# A Basic Groove and Its Antibody: Single and Combined Replacements against NrdR

An arginine in an exposed loop is the most distinctive feature of this site: a mobile, positively charged side chain beside a β-strand and a helical surface that is greasy in places and basic in others. The target is NrdR from Mycobacteriaceae, a transcriptional repressor of ribonucleotide reductase genes; the sequence shown may be one domain of it. The binder is an antibody Fv. Structures and binding effects alike were computed with a model, and nothing here was measured.

Target sequence: METAVLAVVKRSGVTEPFSREKVIKGVRRACQGRQVDDDALNLLAQQVEDAVRAAGSPEVPSNEVGLAILGPLRDLDEVAYLRFASVYRSFSSAADFEREIEALRAHRGVSSA

Starting Fv, heavy then light chain: VH: QVQLQESGPGLVKPSETLSLTCTVSGSSISKNGFHWVRQPPGKGLEGLGVINKKGEAYYNSALMSRVTISKDNSKSQVSLKMSSLTAADTAVYYCARADKGITASVWGQGTTVTVSS VL: DIQMTQSPSSLSASLGDRVTISCSASQGFLDDLNWYQQKPDGTVKLLIYYDDKLYSGVPSRFSGSGSGTDYTLTISSLQPEDIATYYCQQDFDDILTFGGGTKLEIK

Predicted starting complex, target first:
């Protein structure tokens, strides 16, 4: 049940195949100190793969993989989301965190269960 | 067998421009990215920048105003230029090749540059 | 800004000892962590890539591991040729970013 090969491309020109395992590893790093369900991580990795493949290109810039993780991660764990977002949206100040916290509250109001 | 060899002046004066060349033998370089790395005496390794296979260069933000990296596929050479040298730029300079998912798998032997009056 | 913290800065151990070197990479969640060996003559070689994969030709006594932002390089049984300085590295923003190094010596 193999799909077409998707390559992740760094600015250096280094390429590697897209890997759900690598997505899961990166999210676990952001979730250090948090309780994270393995089944939730597998679902997140599937969601990320589906999102990056939806663009239709055989190659994806590596930073776009990081950006694709943000949505599913926000739904999984808001603290891990903030850690991840601080890197992939290049936060430089407390104001950046404040904007993201406000966005989380707005998102929670829409998607609250 | 791929080999990288750095070359350039061993001694340069402050305020001048350093020019180094990494010559690659045993392979063409058209499909590879290359890094420049330096090591001041008694200190650790410091990445200076990278040039990808398309010839696009990216630089260490602390140095980007002074550093230029270029690649000449026909000569199998990667070049480093660094302007406005000071004594702090004294170091061993290395080039390293990126290949197939491995960012710096093959290194040159390094060349020593001393910046002194 | 972003830093890789490596410890200890130097280490003395006996032949045959198990040696562990630590690296903290607090950011760079999707960037793989690599380990390099620099011999006293300046020669630099890749040991470990993708956090824990052994590079071709590297002895199996070397291993890498990571949990969250903390990574270790382990030498299971120290040999004389392992005298070197060891660096952890990530290609954050596509620039090679190195830890401060760990100089390993024989007692």
């Amino acid at each position: 049940m193999e799909t077409a090969v998707l390559a992740v491309v760094k600015r250096s020109g280094v390429t590697e195949p897209f890997s759900r395992e690598k997505v899961i590893k990166g999210v676990r790093r952001a979730c250090q100190g948090r309780q994270v369900d393995d089944d939730a991580l597998n679902l997140l990795a599937q969601q990320v793969e589906d999102a990056v493949r939806a663009a239709g290109s055989p190659e994806v810039p590596s930073n776009e993989v990081g950006l694709a993780i943000l949505g599913p991660l926000r739904d999984l764990d808001e603290v891990a989301y903030l850690r991840f977002a601080s890197v992939y949206r290049s936060f430089s100040s407390a104001a950046d965190f404040e904007r993201e916290i406000e966005a989380l509250r707005a998102h929670r109001g829409v998607s609250s269960a | 067998q791929v080999q990288l060899q750095e070359s350039g002046p061993g001694l340069v004066k402050p305020s001048e421009t350093l020019s180094l060349t990494c010559t690659v033998s045993g392979s063409s370089i058209s499909k590879n990215g290359f890094h420049w790395v330096r090591q001041p005496p008694g200190k650790g390794l410091e990445g200076l920048g990278v040039i990808n296979k398309k010839g696009e260069a990216y630089y260490n933000s602390a140095l980007m105003s002074r550093v230029t990296i270029s690649k000449d596929n026909s000569k199998s050479q990667v070049s480093l230029k660094m302007s406005s040298l000071t004594a702090a730029d004294t170091a061993v300079y290395y080039c390293a090749r990126a290949d197939k998912g491995i960012t710096a798998s093959v290194w040159g032997q390094g060349t020593t540059v001393t910046v002194s009056s | 800004d972003i830093q890789m913290t490596q410890s200890p800065s130097s280490l003395s151990a006996s032949l045959g000892d198990r040696v562990t070197i630590s690296c903290s990479a607090s950011q760079g969640f999707l960037d793989d962590l690599n380990w390099y060996q620099q011999k006293p003559d300046g020669t630099v070689k890749l040991l470990i890539y993708y956090d824990d994969k052994l590079y071709s030709g590297v002895p199996s006594r070397f291993s890498g591991s990571g949990s969250g932002t903390d990574y270790t390089l382990t030498i299971s049984s120290l040999q004389p040729e392992d005298i070197a300085t060891y660096y952890c590295q990530q290609d954050f923003d596509d620039i090679l970013t190195f830890g401060g190094g760990t100089k390993l010596e024989i007692k």

Binder residues carry the prefix H: or L:, and target residues carry none. Numbering runs sequentially along each chain. The loop arginine is R11. At the outset L:D94 paired with it, L:D91 with K10, L:D32 with K22, and L:D51 with K25 and R29. L:F29 and L:L30 covered the helical surface around F84, while the heavy chain met R11, S12 and T15. Each variant below was built on the template, the best design up to that point.

## 1. L:D31Y

L:D31, in CDR-L1, gave a backbone hydrogen bond to R29 on the helix. The replacement exchanged a small acid for a large aromatic. Here L:D31Y was predicted to lower binding, so the template stood. The new side chain could not be placed reliably, and the contacts therefore do not explain the result.

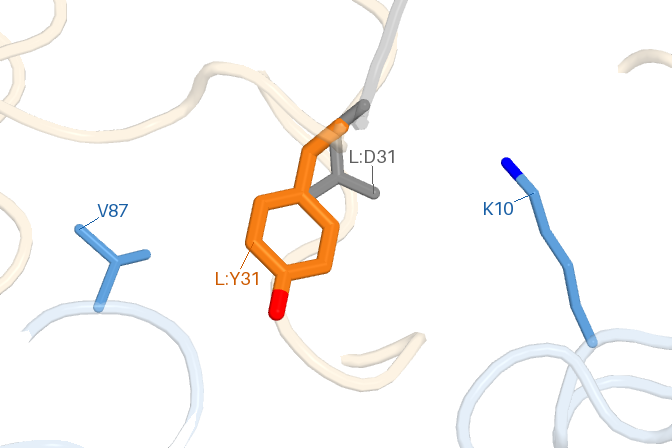
Close-up of L:D31Y near K10 and V87, with the old side chain gray, the new one orange and target residues blue. These views use one predicted model apiece and draw its polar contacts as dashes; the discussion ignores those that don't recur across predictions.

## 2. L:D91S/D94E

Both positions lie in CDR-L3. L:D91 formed a salt bridge with K10; L:D94 formed one with R11 and also hydrogen-bonded to its backbone. The pair was worth a look, because it was predicted to impair binding, and the template was kept. Neither new side chain was confidently modelled. Serine cannot supply the charge that faced K10, which may have contributed, but the two effects were not separated.

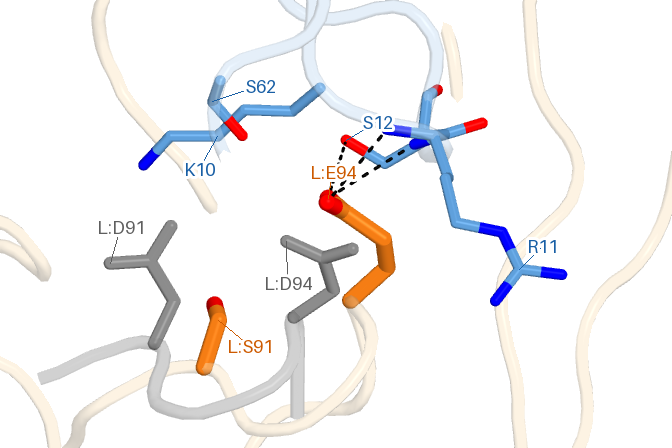
Close-up of L:D91S and L:D94E, with K10, R11, S12 and S62.

## 3. H:N52Y/A98I

H:N52, in CDR-H2, hydrogen-bonded to the backbone of R11 and lay against S12. H:A98, in CDR-H3, made only slight contact with V14. Predicted binding after the double replacement was far worse than that of the template, which was retained. No reliable contacts emerged for either residue. Tyrosine is much larger than asparagine, so crowding near S12 is one possible reason.

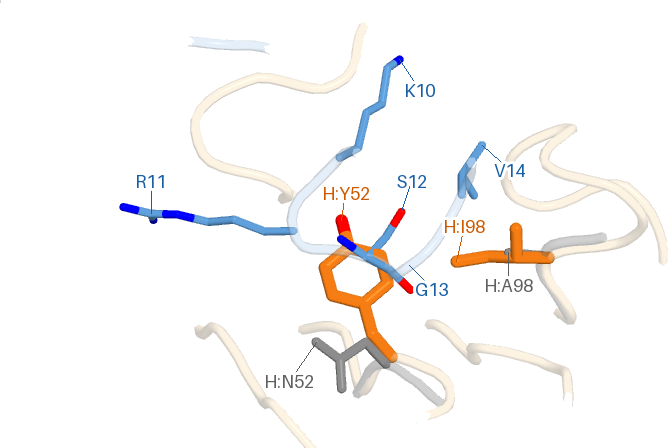
Close-up of H:N52Y and H:A98I laid onto the earlier pose, with R11, S12 and V14 among the target residues drawn.

## 4. H:G101T

H:G101, in CDR-H3, shared a backbone-to-backbone hydrogen bond with T15 on the target's strand. Threonine added a small branched side chain there. H:G101T in the binder: likely better than the template, by prediction, and it became the new one. The threonine only grazed V14 and T15, while neighboring H:K100 took up the backbone pairing with T15. Keeping that pairing while adding a little side-chain contact may account for the gain.

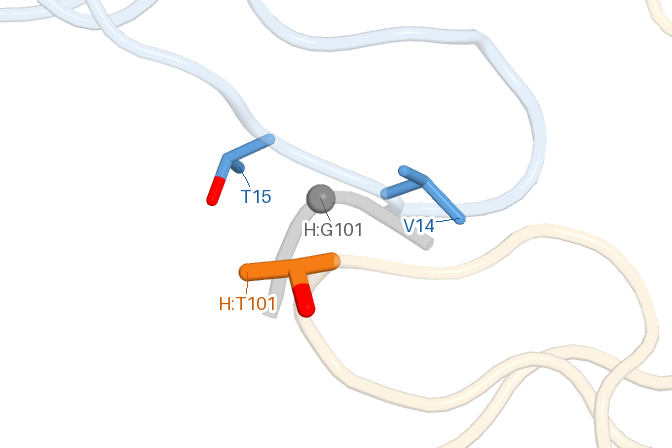
Close-up of H:G101T, with V14 and T15.

## 5. L:F29V/D31E/D32N

Three CDR-L1 residues changed together. L:F29 covered G26, R29, A30, R83, F84 and V87, and its backbone bonded to R29, as did that of L:D31. L:D32 paired with K22 but sat near the like-charged E16. Here the triple replacement was predicted to lower binding sharply, and it was not carried forward. None of the new residues had a dependable placement. Valine is smaller than phenylalanine and lacks its ring, a plausible but unisolated cause.

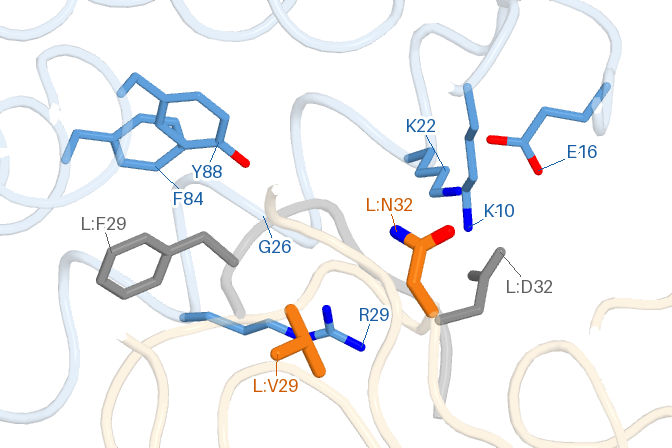
Close-up of L:F29V and L:D32N laid onto the earlier pose, with E16, K22, R29 and F84 among the target residues drawn.

## 6. H:Y58F/I102M and L:L30R

H:Y58 rested on R11, and H:I102 lightly met V14. L:L30 sat among V65, I69, F84 and Y88, with a backbone hydrogen bond to K22. This combination was worth a look, because it was predicted to impair binding severely; the template remained. Both heavy-chain replacements preserved their contacts, but L:R30 kept only V65, and L:F29 lost R29, A30 and R83. A charged side chain probably suited that largely hydrophobic patch poorly.

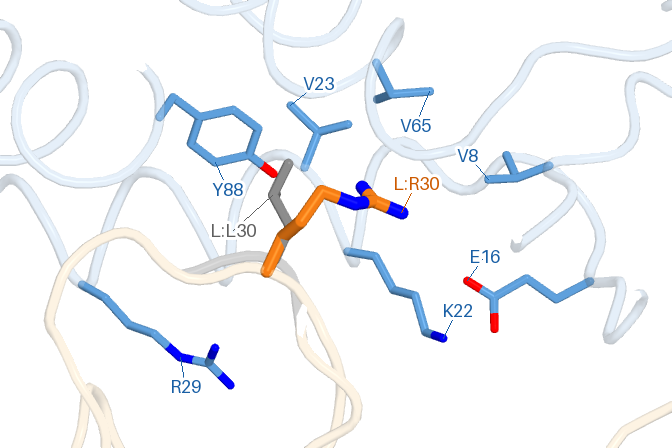
Close-up of L:L30R, with E16, K22, V65 and Y88 among the target residues drawn.

## 7. H:H35K and L:F29W

H:H35, in CDR-H1, touched S12 only lightly, whereas L:F29 was the broad aromatic contact on the helices. Predicted binding of this variant was worse than that of the template, which stayed in place. L:W29 reproduced every contact of the phenylalanine, and H:K35 still met S12 lightly. The salt bridge between L:D91 and K10 disappeared, however, and that loss of charge pairing may have mattered.

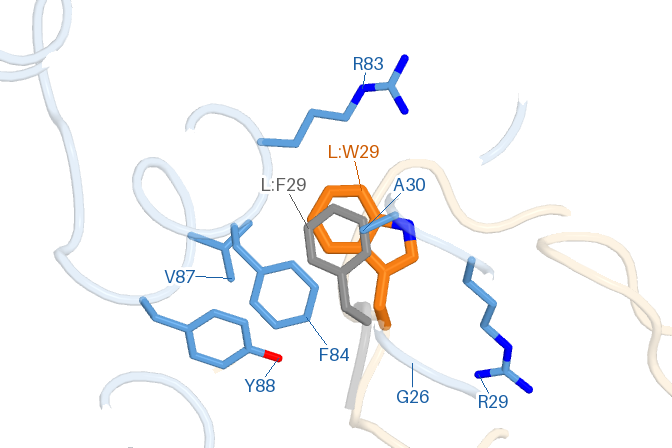
Close-up of L:F29W, with G26, R29, A30, R83, F84, V87 and Y88.

## 8. L:L30V

This single replacement shortened the leucine that filled the patch formed by V65, I69, F84 and Y88. L:L30V in the binder: likely poorer than the template, by prediction, so leucine was kept. Valine made only slight contact with G26. H:N52 also lost R11 and S12, and L:G28 lost a backbone hydrogen bond to R29. The shorter side chain probably could not fill the leucine's place.

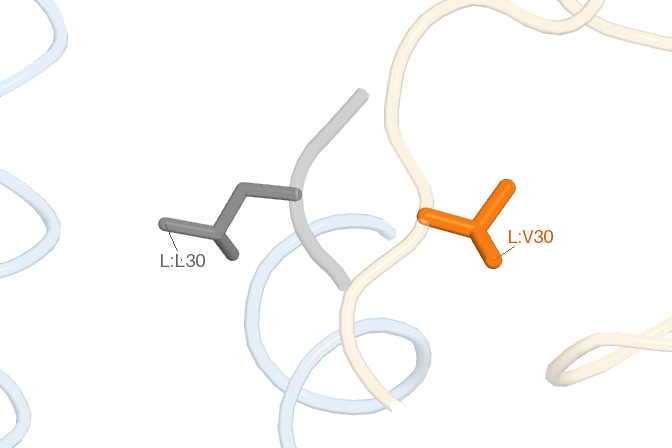
Close-up of L:L30V with the old binder laid onto the new pose; no target residue is near enough to be drawn.

## 9. H:G33N and L:D91E

H:G33, in CDR-H1, lay close to S12 without firm contact; L:D91 held its salt bridge with K10. Here the two replacements were predicted to lower binding greatly, and neither was retained. The new contacts could not be modelled with confidence. Glutamate keeps the negative charge, so charge alone does not explain the result; its greater length, or the added bulk of asparagine, might.

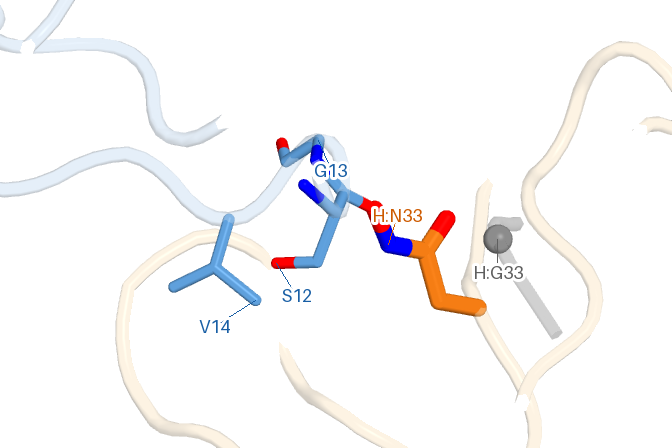
Close-up of H:G33N, with S12, G13 and V14.

## 10. L:F29L

Leucine replaced the phenylalanine that covered G26, R29, A30, R83, F84 and V87, and nothing else changed. L:F29L was worth a look, because it was predicted to impair binding severely on its own. The template kept its phenylalanine. Although the leucine was not placed reliably, the loss of the aromatic ring is the likeliest reason.

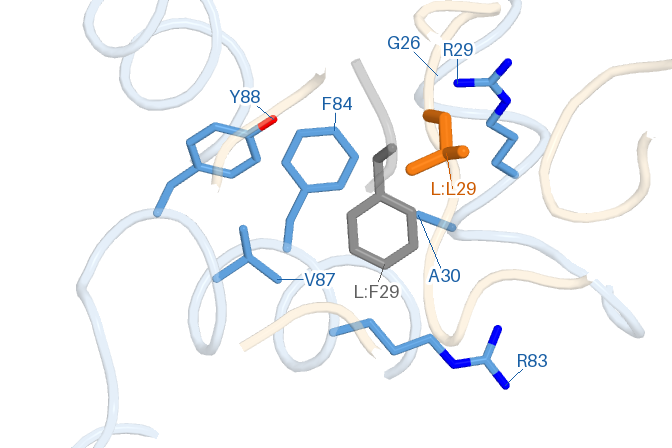
Close-up of L:F29L laid onto the earlier pose, with G26, R29, A30, R83, F84, V87 and Y88.

## 11. H:A98D and L:F29Y

H:A98 made slight contact with S12 and V14, and L:F29 still held the helical surface. Predicted binding of the double variant was better than that of the template, and both replacements were carried forward. H:D98 now rested firmly on V14. L:Y29 kept R29, A30, R83, F84, V87 and its backbone hydrogen bond to R29, though L:F92 lost V87. Tyrosine retains an aromatic ring, which probably helped preserve this contact; the share of each replacement is unknown.

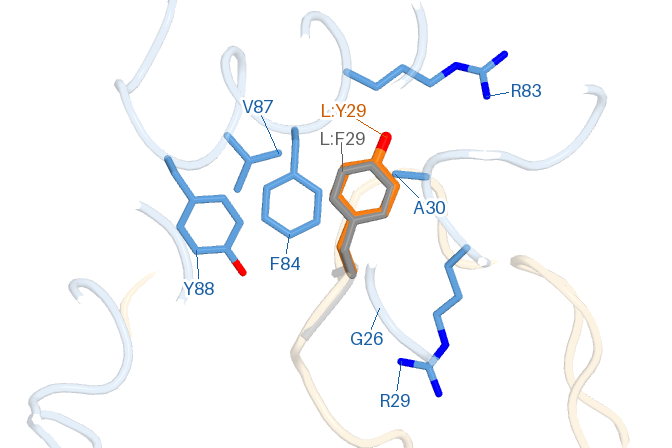
Close-up of L:F29Y, with G26, R29, A30, R83, F84, V87 and Y88.

## 12. L:L30V/D91N

L:L30 again filled the patch of V65, I69, F84 and Y88, and L:D91 paired with K10. The double variant: likely a far poorer binder than the template, by prediction, and it was set aside. The binder shifted on the target. L:V30 had no lasting contact, L:N91 only grazed K10, and L:Y29 lost R29. L:D31 formed a new salt bridge with K10, but losing both the greasy contact and the original charge pair probably cost more.

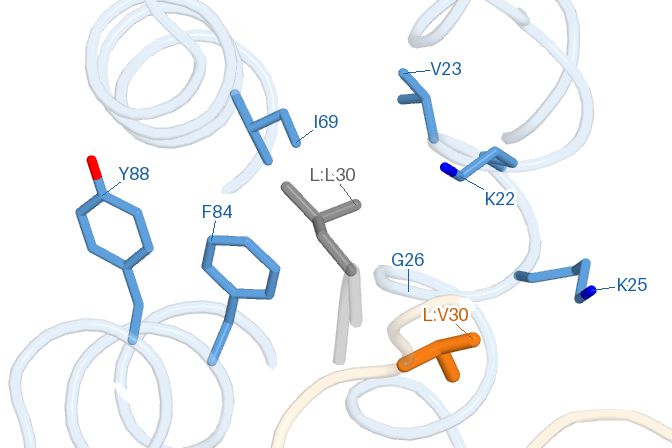
Close-up of L:L30V, with K22, G26, I69, F84 and Y88 among the target residues drawn.

## 13. L:D31Y/D94A

L:D31Y returned, now on a changed background and beside L:D94A. L:D31 offered its backbone to R29; L:D94 held R11 through a salt bridge and a hydrogen bond. Here the pair was predicted to raise binding, and it entered the template. L:Y31 kept the backbone bond and also lay against R29, while L:A94 retained only packing against R11. Aromatic contact with the arginine may have outweighed the lost charge pair, but this variant does not separate the two.

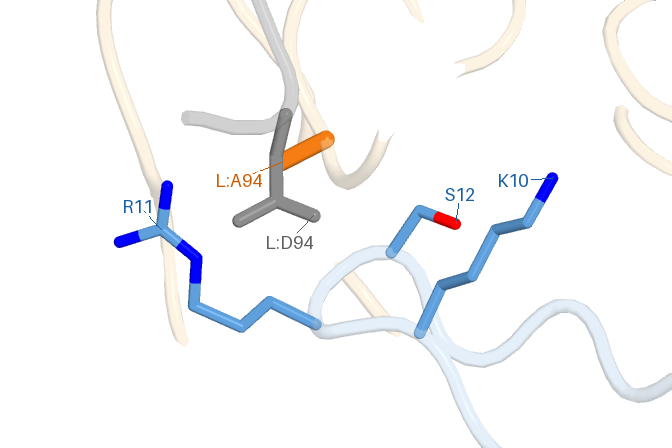
Close-up of L:D94A, with K10, R11 and S12.

## 14. L:Y29L/F92Y

L:Y29 covered the helical surface from G26 to Y88 and bonded to R29 through its backbone; L:F92, in CDR-L3, rested on Y88. The pair was worth a look, because it was predicted to impair binding severely, and the template was unchanged. L:L29 kept G26, F84 and V87 but lost R29, A30, R83 and Y88, and L:Y92 had no stable contact. The missing ring at position 29 is again a plausible cause.

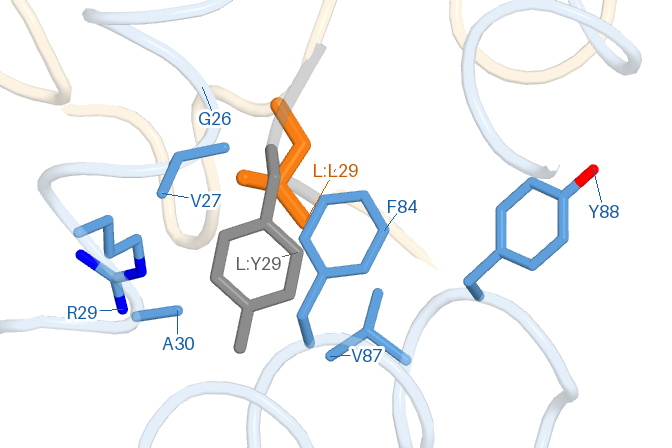
Close-up of L:Y29L, with G26, R29, F84, V87 and Y88 among the target residues drawn.

## 15. H:T101S and L:D93E

H:T101 lightly met V14 and T15. L:D93, in CDR-L3, paired with R11, hydrogen-bonded to its backbone and reached S62. Predicted binding was worse than that of the template, which was kept. H:S101 behaved much like threonine, but L:E93 only grazed R11. The longer acid apparently could not reproduce aspartate's close fit.

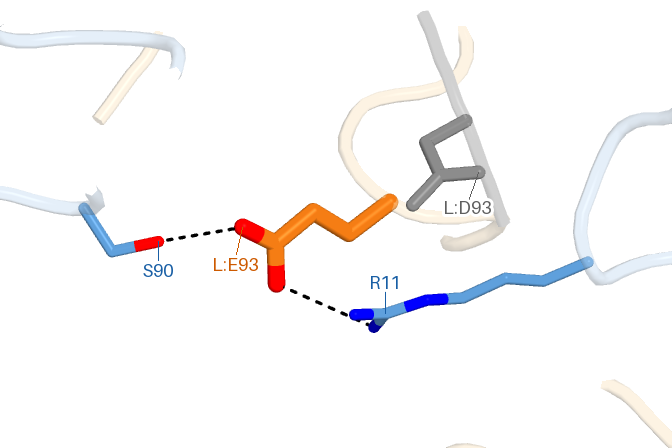
Close-up of L:D93E with the old binder laid onto the new pose, with R11 and S90.

## 16. L:D32N/F92D/A94D

L:D32 paired with K22 yet lay near the acidic E16; L:F92 touched Y88; L:A94 rested on R11. The triple variant: likely a better binder than the template, by prediction, and all three replacements were carried forward. L:N32 hydrogen-bonded to E16, the backbone of L:D92 bonded to K10, and L:D94 restored the salt bridge with R11. Easing repulsion at E16 while adding acids near K10 and R11 fits the result, though no single replacement can claim it.

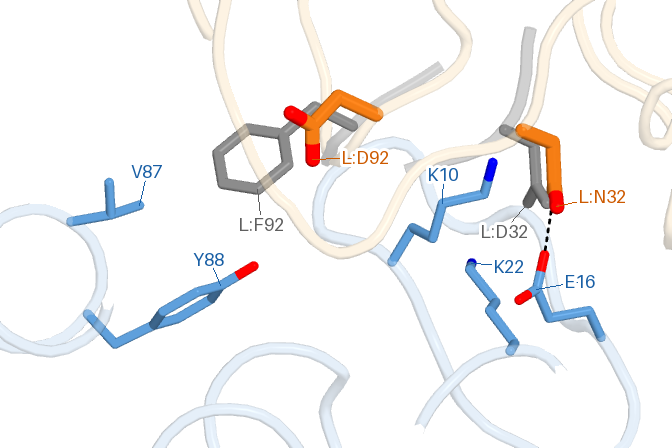
Close-up of L:D32N and L:F92D, with K10, E16, K22, V87 and Y88.

## 17. H:V50P/D98S and L:L30R

H:V50 lay against S12 and H:D98 against V14; L:L30 met K22, I69, F84 and Y88. Here the combination was predicted to lower binding greatly, and the template stood. H:P50 kept S12, but H:S98 only grazed V14. L:R30 found a salt bridge with E16, yet it sat near the like-charged K10 and gave up the leucine's contacts, while L:Y29 lost R29. Trading greasy contact for charge probably did not pay here.

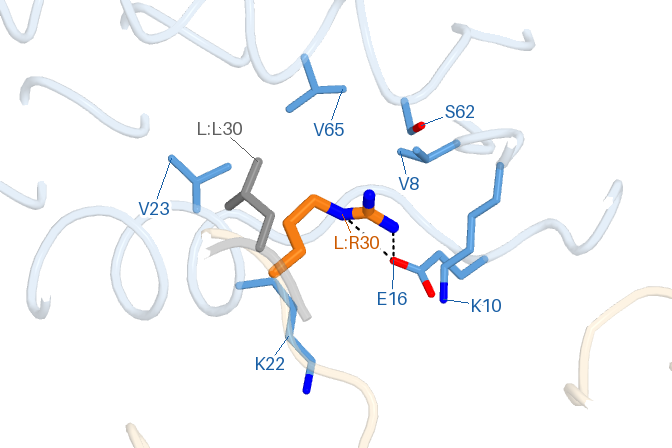
Close-up of L:L30R, with K10, E16, K22, S62 and V65 among the target residues drawn.

## 18. H:D98L/K100L and L:D93T

H:D98 rested on V14, H:K100 made backbone hydrogen bonds with T15, and L:D93 gripped R11 and reached S62. This triple variant was worth a look, because it was predicted to impair binding severely, and it was not adopted. H:L98 met S12 and V14, and H:L100 kept part of the backbone pairing. L:T93 had no lasting contact; without a negative charge it could not pair with R11, a likely contributor.

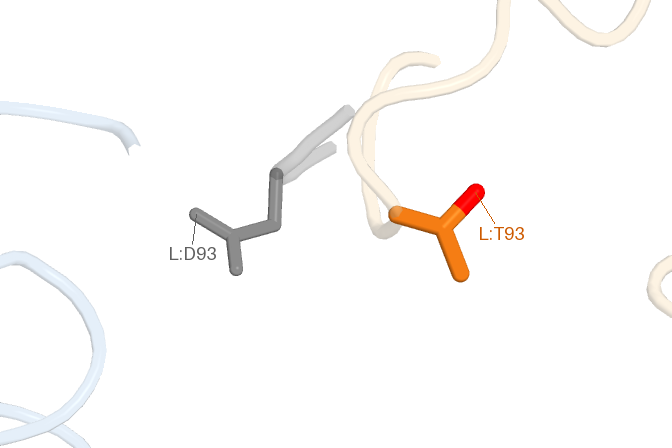
Close-up of L:D93T with the old binder laid onto the new pose; no target residue is near enough to be drawn.

## The best design

The best design overall was the variant from section 16, predicted to bind far better than the starting Fv. It differs from the start by H:A98D/G101T and L:F29Y/D31Y/D32N/F92D; L:94 is aspartate once more.

Final Fv, heavy then light chain: VH: QVQLQESGPGLVKPSETLSLTCTVSGSSISKNGFHWVRQPPGKGLEGLGVINKKGEAYYNSALMSRVTISKDNSKSQVSLKMSSLTAADTAVYYCARDDKTITASVWGQGTTVTVSS VL: DIQMTQSPSSLSASLGDRVTISCSASQGYLYNLNWYQQKPDGTVKLLIYYDDKLYSGVPSRFSGSGSGTDYTLTISSLQPEDIATYYCQQDDDDILTFGGGTKLEIK

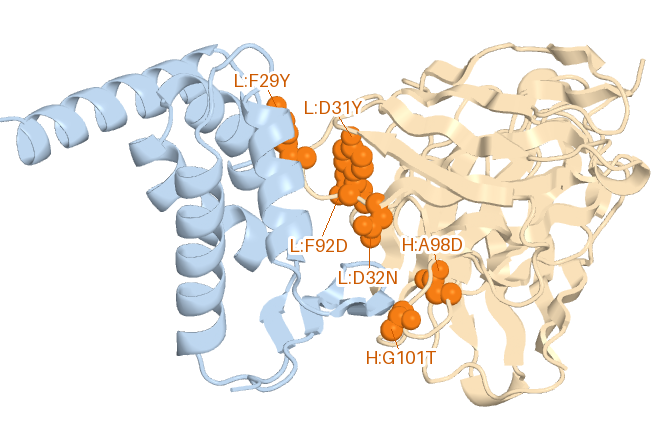
The whole final complex, with the target pale blue, the binder pale orange and the side chains that differ from the start as orange spheres.

## What this target wants from a binder

The predictions favor an aromatic side chain at L:29, over the helical surface around R29, F84 and V87. Leucine alone was strongly disfavored there, and tyrosine appeared in the best design. At L:30 they favor leucine: valine alone was worse, and arginine failed in both combinations that contained it.

Facing K10 and R11, they favor aspartates at L:91 and L:93. Every replacement tried at either position sat in a losing variant, though always with other changes. L:94 was more forgiving, since both alanine and a restored aspartate occurred in improved variants. Tyrosine at L:31 depended on its surroundings, losing alone at first and later appearing in an improved pair. Asparagine at L:32 suits E16 in the final model, but it also occurred in a failed triple.

On the heavy chain, the predictions favor threonine at H:101, the one gain there seen in isolation, beside backbone pairing with T15. Aspartate at H:98 accompanied an improvement, while the other replacements of H:98 fell in losing combinations. The main things to avoid are a shortened or charged L:30, a non-aromatic L:29, and the loss of acids opposite K10 and R11.